Q: The target is the Hpt domain protein from Rhodobacterales.

Target sequence: MIDWARVRELQDEIGADDFGEIVEVFMEEVEAAIGALPDADKGSELEELMHLIKGCAWNLGFRELGKLCAAGEAAAEAGNGGSVDIDAVMQAFEAAQKVFTEGLQEQRVA

Starting antibody Fv, with each chain numbered sequentially: VH: EVQLVESGGGLVKPGGSLKLSCTASGFTDDDNRESWVRQTPEKRLEWVAFIRSGGGNKYYPDTVKGRFTISRDNAENTLYLQMSSLKSEDTAIYYCAREDVGFMRYWGLGTTLTVSS VL: DIQMTQSPSSLSASLGGRVTITCKASQDIFINNAWYQHKPGKGPRLLIHYIKILVPGIPSRFSGSGSGRDYSFSISNLEPEDVATYYCLQERFYMSFGAGTKLELK

A: Nothing here is measured; all structures and effects on binding are model predictions.

Q: What happens with light K52R and L54F, both in CDR-L2?

A: Predicted affinity falls. Light K52 lay against target I14 and I22 and formed salt bridges with D18 and E21, while light L54 only grazed target E13. Arginine keeps the charge, so added bulk at either position may be the trouble, but the mutant cannot be placed reliably.

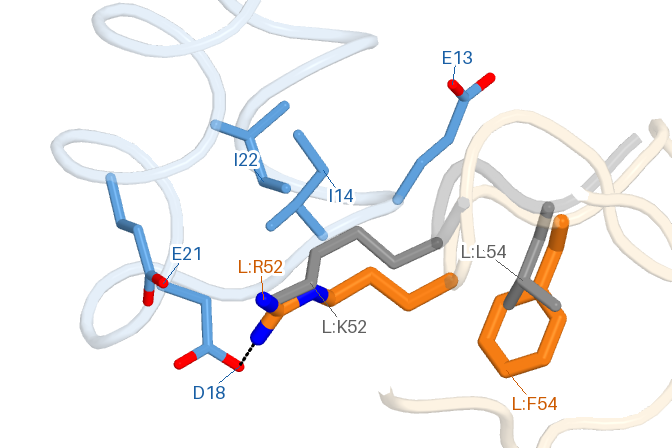
Light K52R and L54F near target E13, I14, D18, E21 and I22, with old side chains gray, new ones orange and target residues blue. Throughout, dashed lines are the polar contacts of just the one model drawn; the description keeps to bonds found in a majority of the models.

Q: What about light F30L in CDR-L1 with light I53D in CDR-L2?

A: This mutant scores below the starting design. Light F30 rested on target E29, and light I53 on target L10, E13, I14 and F26. The new pose is uncertain, but aspartate seems a poor match for a greasy patch bordered by glutamate.

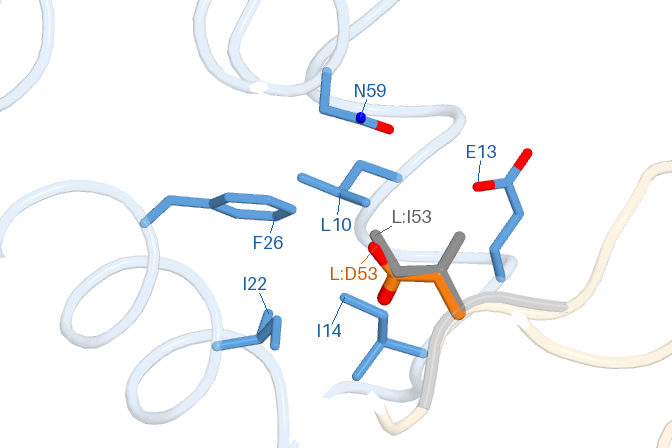
Light I53D, laid onto the earlier pose, with target L10, E13, I14 and F26.

Q: And heavy N57D in CDR-H2 with light K52A?

A: The pair is predicted to be helpful and becomes the current lead. Light A52 gives up lysine's salt bridges but still touches target I22. Heavy D57 replaces a hydrogen bond to target E47 with a like charge close by. Neither looks favorable alone, but heavy R33 gains salt bridges to target E47 and E73 as heavy R52 shifts from E73 toward E48. That rearrangement may explain the gain.

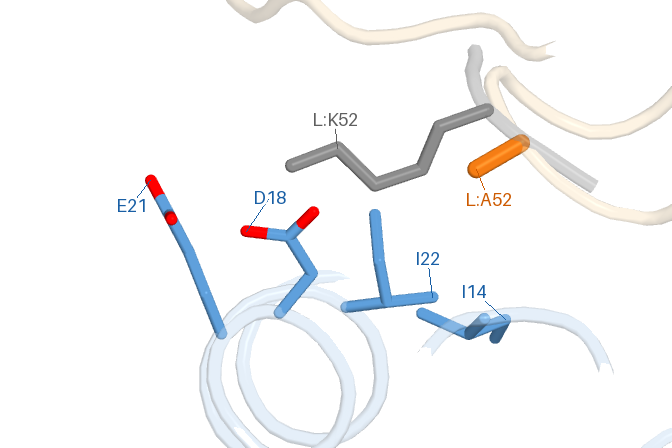
Light K52A with target I14, D18, E21 and I22.

Q: How do light Y50H in CDR-L2 and light R92N in CDR-L3 fare?

A: They bring a large predicted loss, with no dependable pose. Light Y50 lay against target F26 and N59, and light R92 paired with target E29. A smaller, more polar ring and the missing positive charge could both contribute.

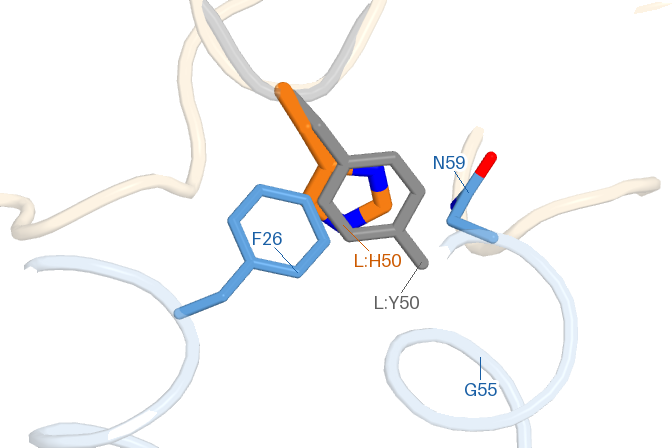
Light Y50H, laid onto the earlier pose, with target F26, G55 and N59.

Q: What of heavy S53T in CDR-H2 with light I53R?

A: By the model, this mutant is far less likely to bind. Heavy S53 only skimmed target E77, whereas light I53 nestled against target L10, F26 and N59. The pose is unresolved, but arginine, like aspartate, would put a charge on a largely nonpolar surface.

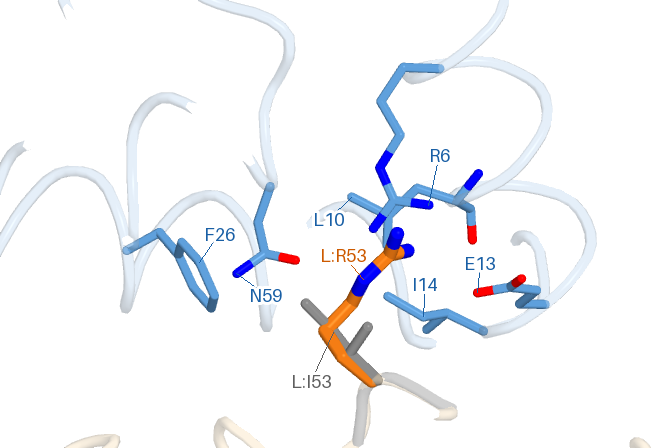
Light I53R, laid onto the earlier pose, with target L10, I14, F26 and N59.

Q: What comes of heavy V101N in CDR-H3 with light L54R?

A: Predicted affinity rises sharply, making this the current lead. Heavy V101 hardly reached target G55, W58 and N59; asparagine now hydrogen-bonds to N59. Light L54 simply leaned on target E13, while arginine adds hydrogen bonds to the backbone of D12 and E13. Light I53 also picks up target E13 and I14. Both mutations supply polar partners, so neither can take sole credit.

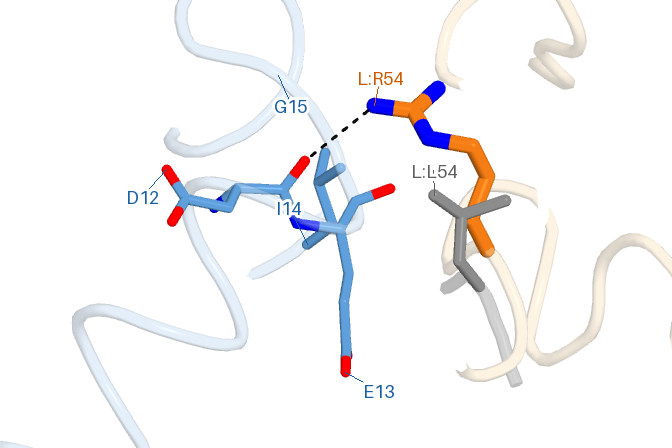
Light L54R with target D12, E13, I14 and G15.

Q: And heavy G54Y in CDR-H2 with light R54M?

A: The mutant scores far below the current lead. Heavy G54 made a backbone hydrogen bond to target E77, which tyrosine merely leans against. Light M54 still touches target E13 but loses the hydrogen bonds to D12 and E13, and light I53 slips off E13. Nonpolar contact apparently cannot replace these bonds.

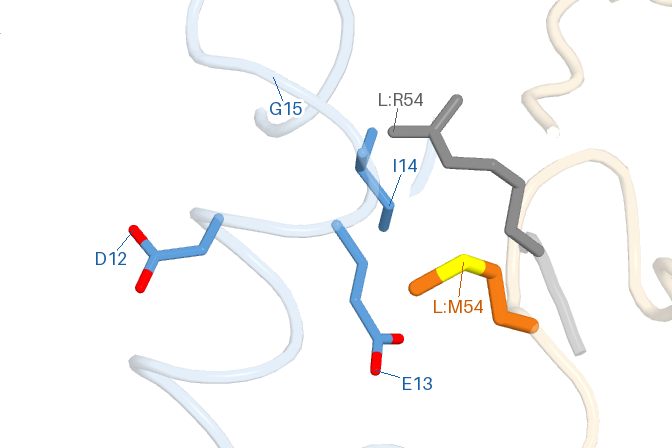
Light R54M with target D12, E13, I14 and G15.

Q: What does heavy R33D in CDR-H1 do alongside light Y50F?

A: The combination is predicted to be very harmful and yields no trustworthy pose. Heavy R33 bridged target E47, E48 and E73 and lay against H51, so aspartate would probably be repelled there. Light Y50, beside target F26 and N59, loses only its hydroxyl, making the charge reversal the likelier cause.

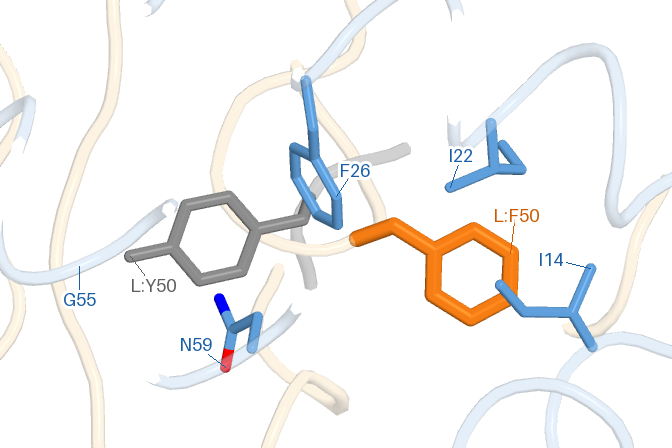
Light Y50F with target F26, G55 and N59.

Q: How about light I31R in CDR-L1 with light R92M?

A: Predicted affinity falls steeply. Light I31 fitted against target V25, F26, E29 and L52, a mostly hydrophobic spot that may not tolerate arginine. Methionine at light 92 cannot keep the salt bridge to target E29. With the pose uncertain, both explanations are tentative.

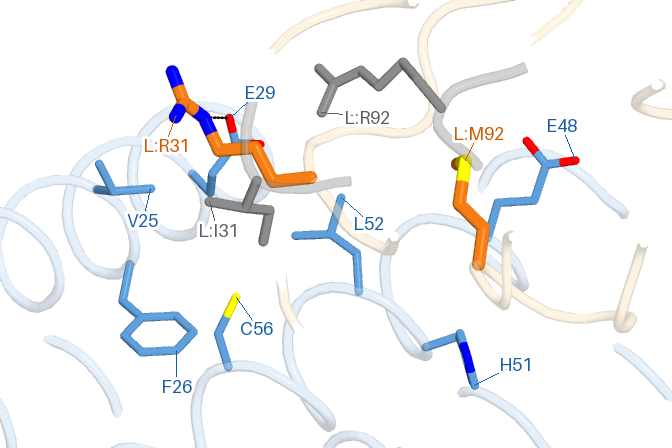
Light I31R and R92M with target V25, F26, E29 and L52.

Q: What about heavy G56N and Y59H in CDR-H2, plus light V55I in CDR-L2?

A: Together they give a predicted gain and become the current lead. None of these positions holds a steady contact with the target before or after, so the contacts do not explain it.

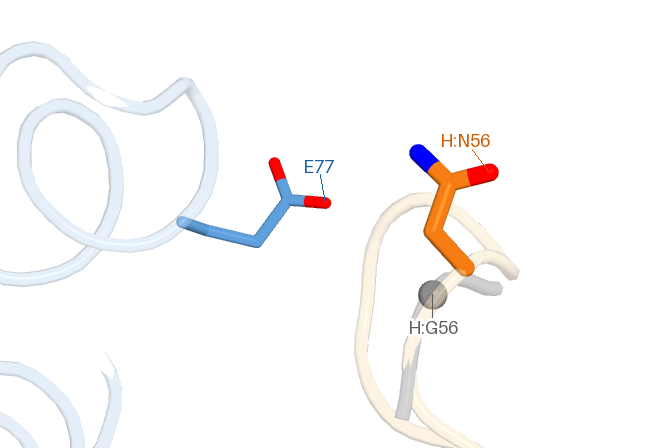
Heavy G56N with target E77.

Q: And heavy R33Y, R52S and S53P?

A: This mutant is much less likely to bind, by the model. Heavy R33 paired with target E47, E48 and E73, heavy R52 with E47 and E48, and heavy S53 brushed E77. Removing both arginines leaves those glutamates without their positive partners, and proline may distort the loop, though no reliable pose emerges.

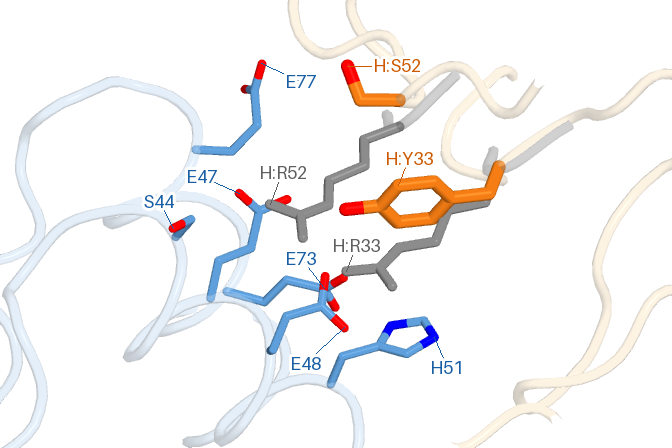
Heavy R33Y and R52S, laid onto the earlier pose, with target E47, E48, H51, E73 and E77.

Q: What happens with light Y50F and I51L in CDR-L2?

A: They score below the current lead. Light F50 keeps tyrosine's contacts with target F26 and N59 and adds G55, while light L51 touches target I22 just as isoleucine did. The contacts offer no clear cause; the hydroxyl or isoleucine's branching may matter.

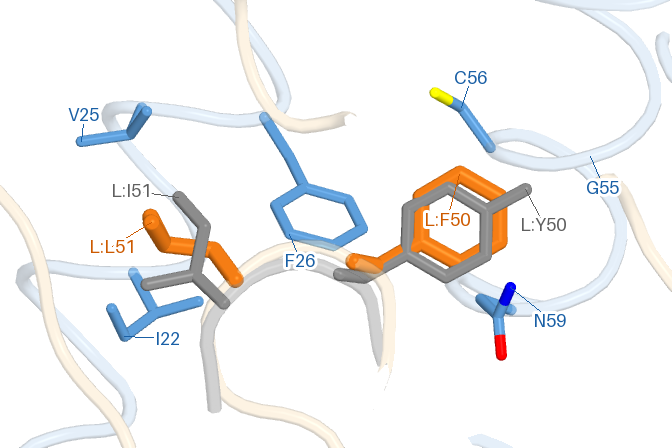
Light Y50F and I51L with target I22, F26, G55 and N59.

Q: What of heavy N101W with light F30P and I31L?

A: The result is a large predicted loss. Heavy W101 spreads over target R6, W58 and N59 but forfeits the hydrogen bond to N59. Light P30 sits closer against target E29 than phenylalanine did, and light L31 trades target L52 for F26. Light F93 reaches target E48, while heavy R52 loses its salt bridge there. The extra surface contact seems not to repay the polar bonds, though proline could also strain CDR-L1.

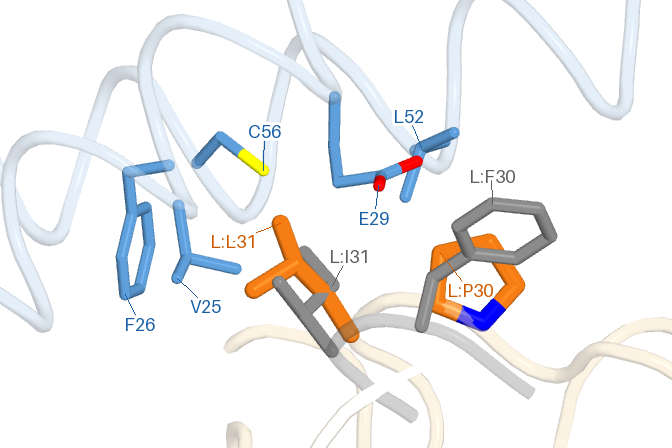
Light I31L and F30P with target V25, F26, E29 and L52.

Q: And heavy N101Y with light Y50L and R92E?

A: These are predicted to be strongly harmful, and the pose is indeterminate. They remove the asparagine bonded to target N59, the ring against target F26 and the salt bridge to target E29. Light E92 would also face that glutamate with a like charge. Any of these could be responsible.

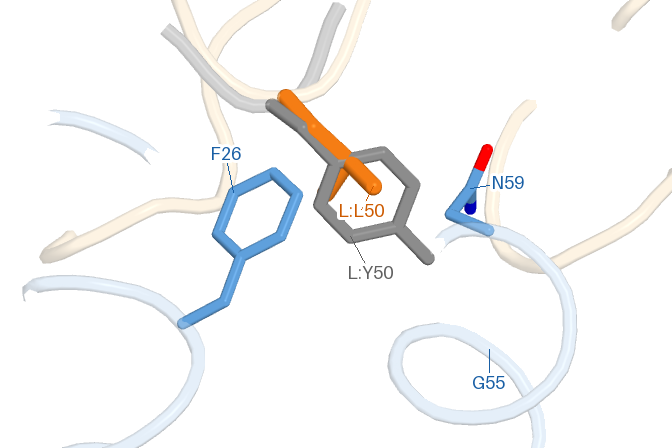
Light Y50L with target F26, G55 and N59.

Q: What does heavy R52S do alone?

A: Predicted affinity rises, and this mutant becomes the current lead. Arginine's salt bridges to target E47 and E48 give way to a serine hydrogen bond with E77. The backbones of heavy G55 and N56 also bond to target E77, and heavy R33 gains a hydrogen bond to target H51. The smaller residue probably lets CDR-H2 settle around the glutamate. The earlier predicted loss involving R52S therefore points to heavy R33Y, S53P or the combination.

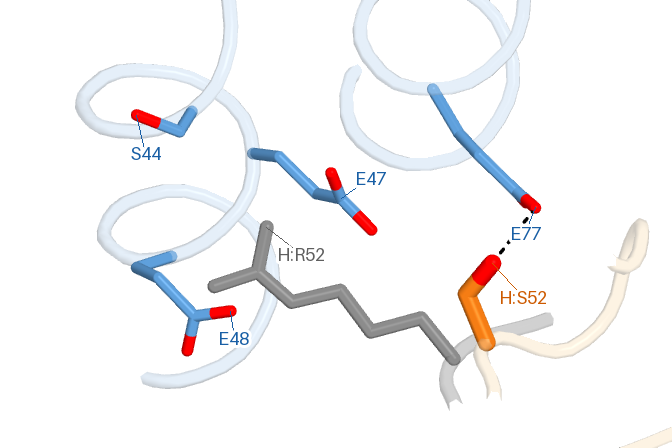
Heavy R52S with target S44, E47, E48 and E77.

Q: How about heavy N101S with light F30L and R54E?

A: The mutant scores far below the current lead. Heavy S101 loses the bond to target N59, perhaps being too short, and light L30 only grazes target V25 and E29, where phenylalanine rested on E29. Light E54 drops arginine's bonds to the backbone of target D12 and E13 and brings a negative charge near both. Heavy N56 gains a bond to the backbone of target E77, but heavy R33 loses its hydrogen bond to target H51, and light I53 leaves target N59.

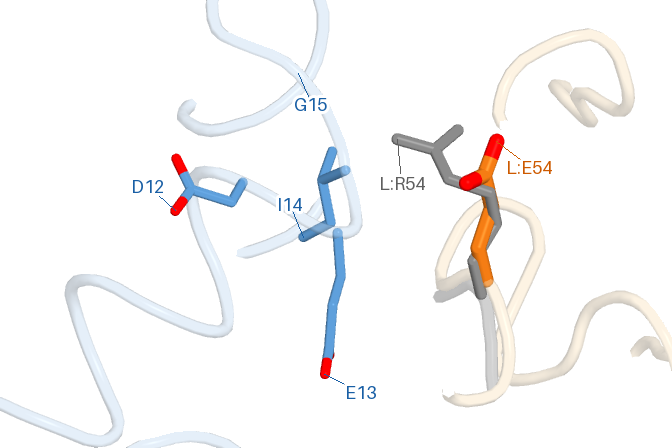
Light R54E with target D12, E13, I14 and G15.

Q: Which design is best overall?

A: The lead that gained heavy R52S scores far above the start, with a confidently modelled interface. It carries heavy R52S, G56N, N57D, Y59H and V101N, and light K52A, L54R and V55I.

Final sequence: VH: EVQLVESGGGLVKPGGSLKLSCTASGFTDDDNRESWVRQTPEKRLEWVAFISSGGNDKHYPDTVKGRFTISRDNAENTLYLQMSSLKSEDTAIYYCAREDNGFMRYWGLGTTLTVSS VL: DIQMTQSPSSLSASLGGRVTITCKASQDIFINNAWYQHKPGKGPRLLIHYIAIRIPGIPSRFSGSGSGRDYSFSISNLEPEDVATYYCLQERFYMSFGAGTKLELK

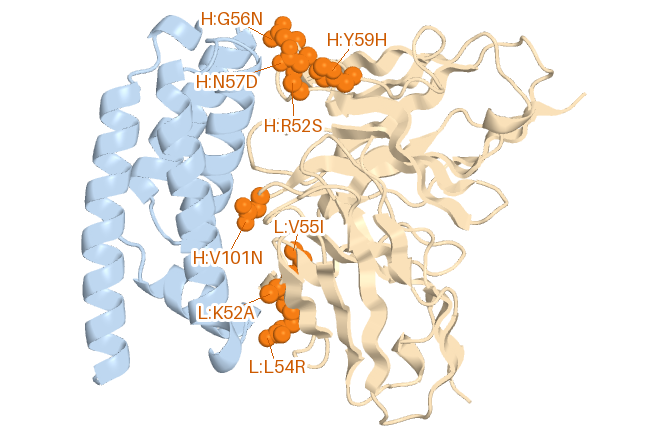
The final complex, with the target pale blue, the binder pale orange and side chains that differ from the start as orange spheres.

Q: What does this target want from a binder?

A: The predictions favor positive charges at particular acidic sites: heavy R33 against target E47, E48 and E73, and light R92 against target E29. They also favor well-placed hydrogen bonds, from heavy E99 to target H51, heavy N101 to target N59, and light R54 to the backbone of target D12 and E13. Target E77 is best met by a small serine at heavy 52 and the backbone of heavy 54 to 56.

The target's nonpolar surface around L10, I14, I22 and F26 suits light Y50, I51 and I53, with a small alanine at light 52, while light F30 and I31 cover target E29.

The predictions argue against charges at light 31 or 53, acidic residues at heavy 33 or light 54 and 92, and bulk that replaces a hydrogen bond at heavy 54 or 101. Only heavy R52S appears on its own, so the other preferences are inferred from contacts and combined mutations.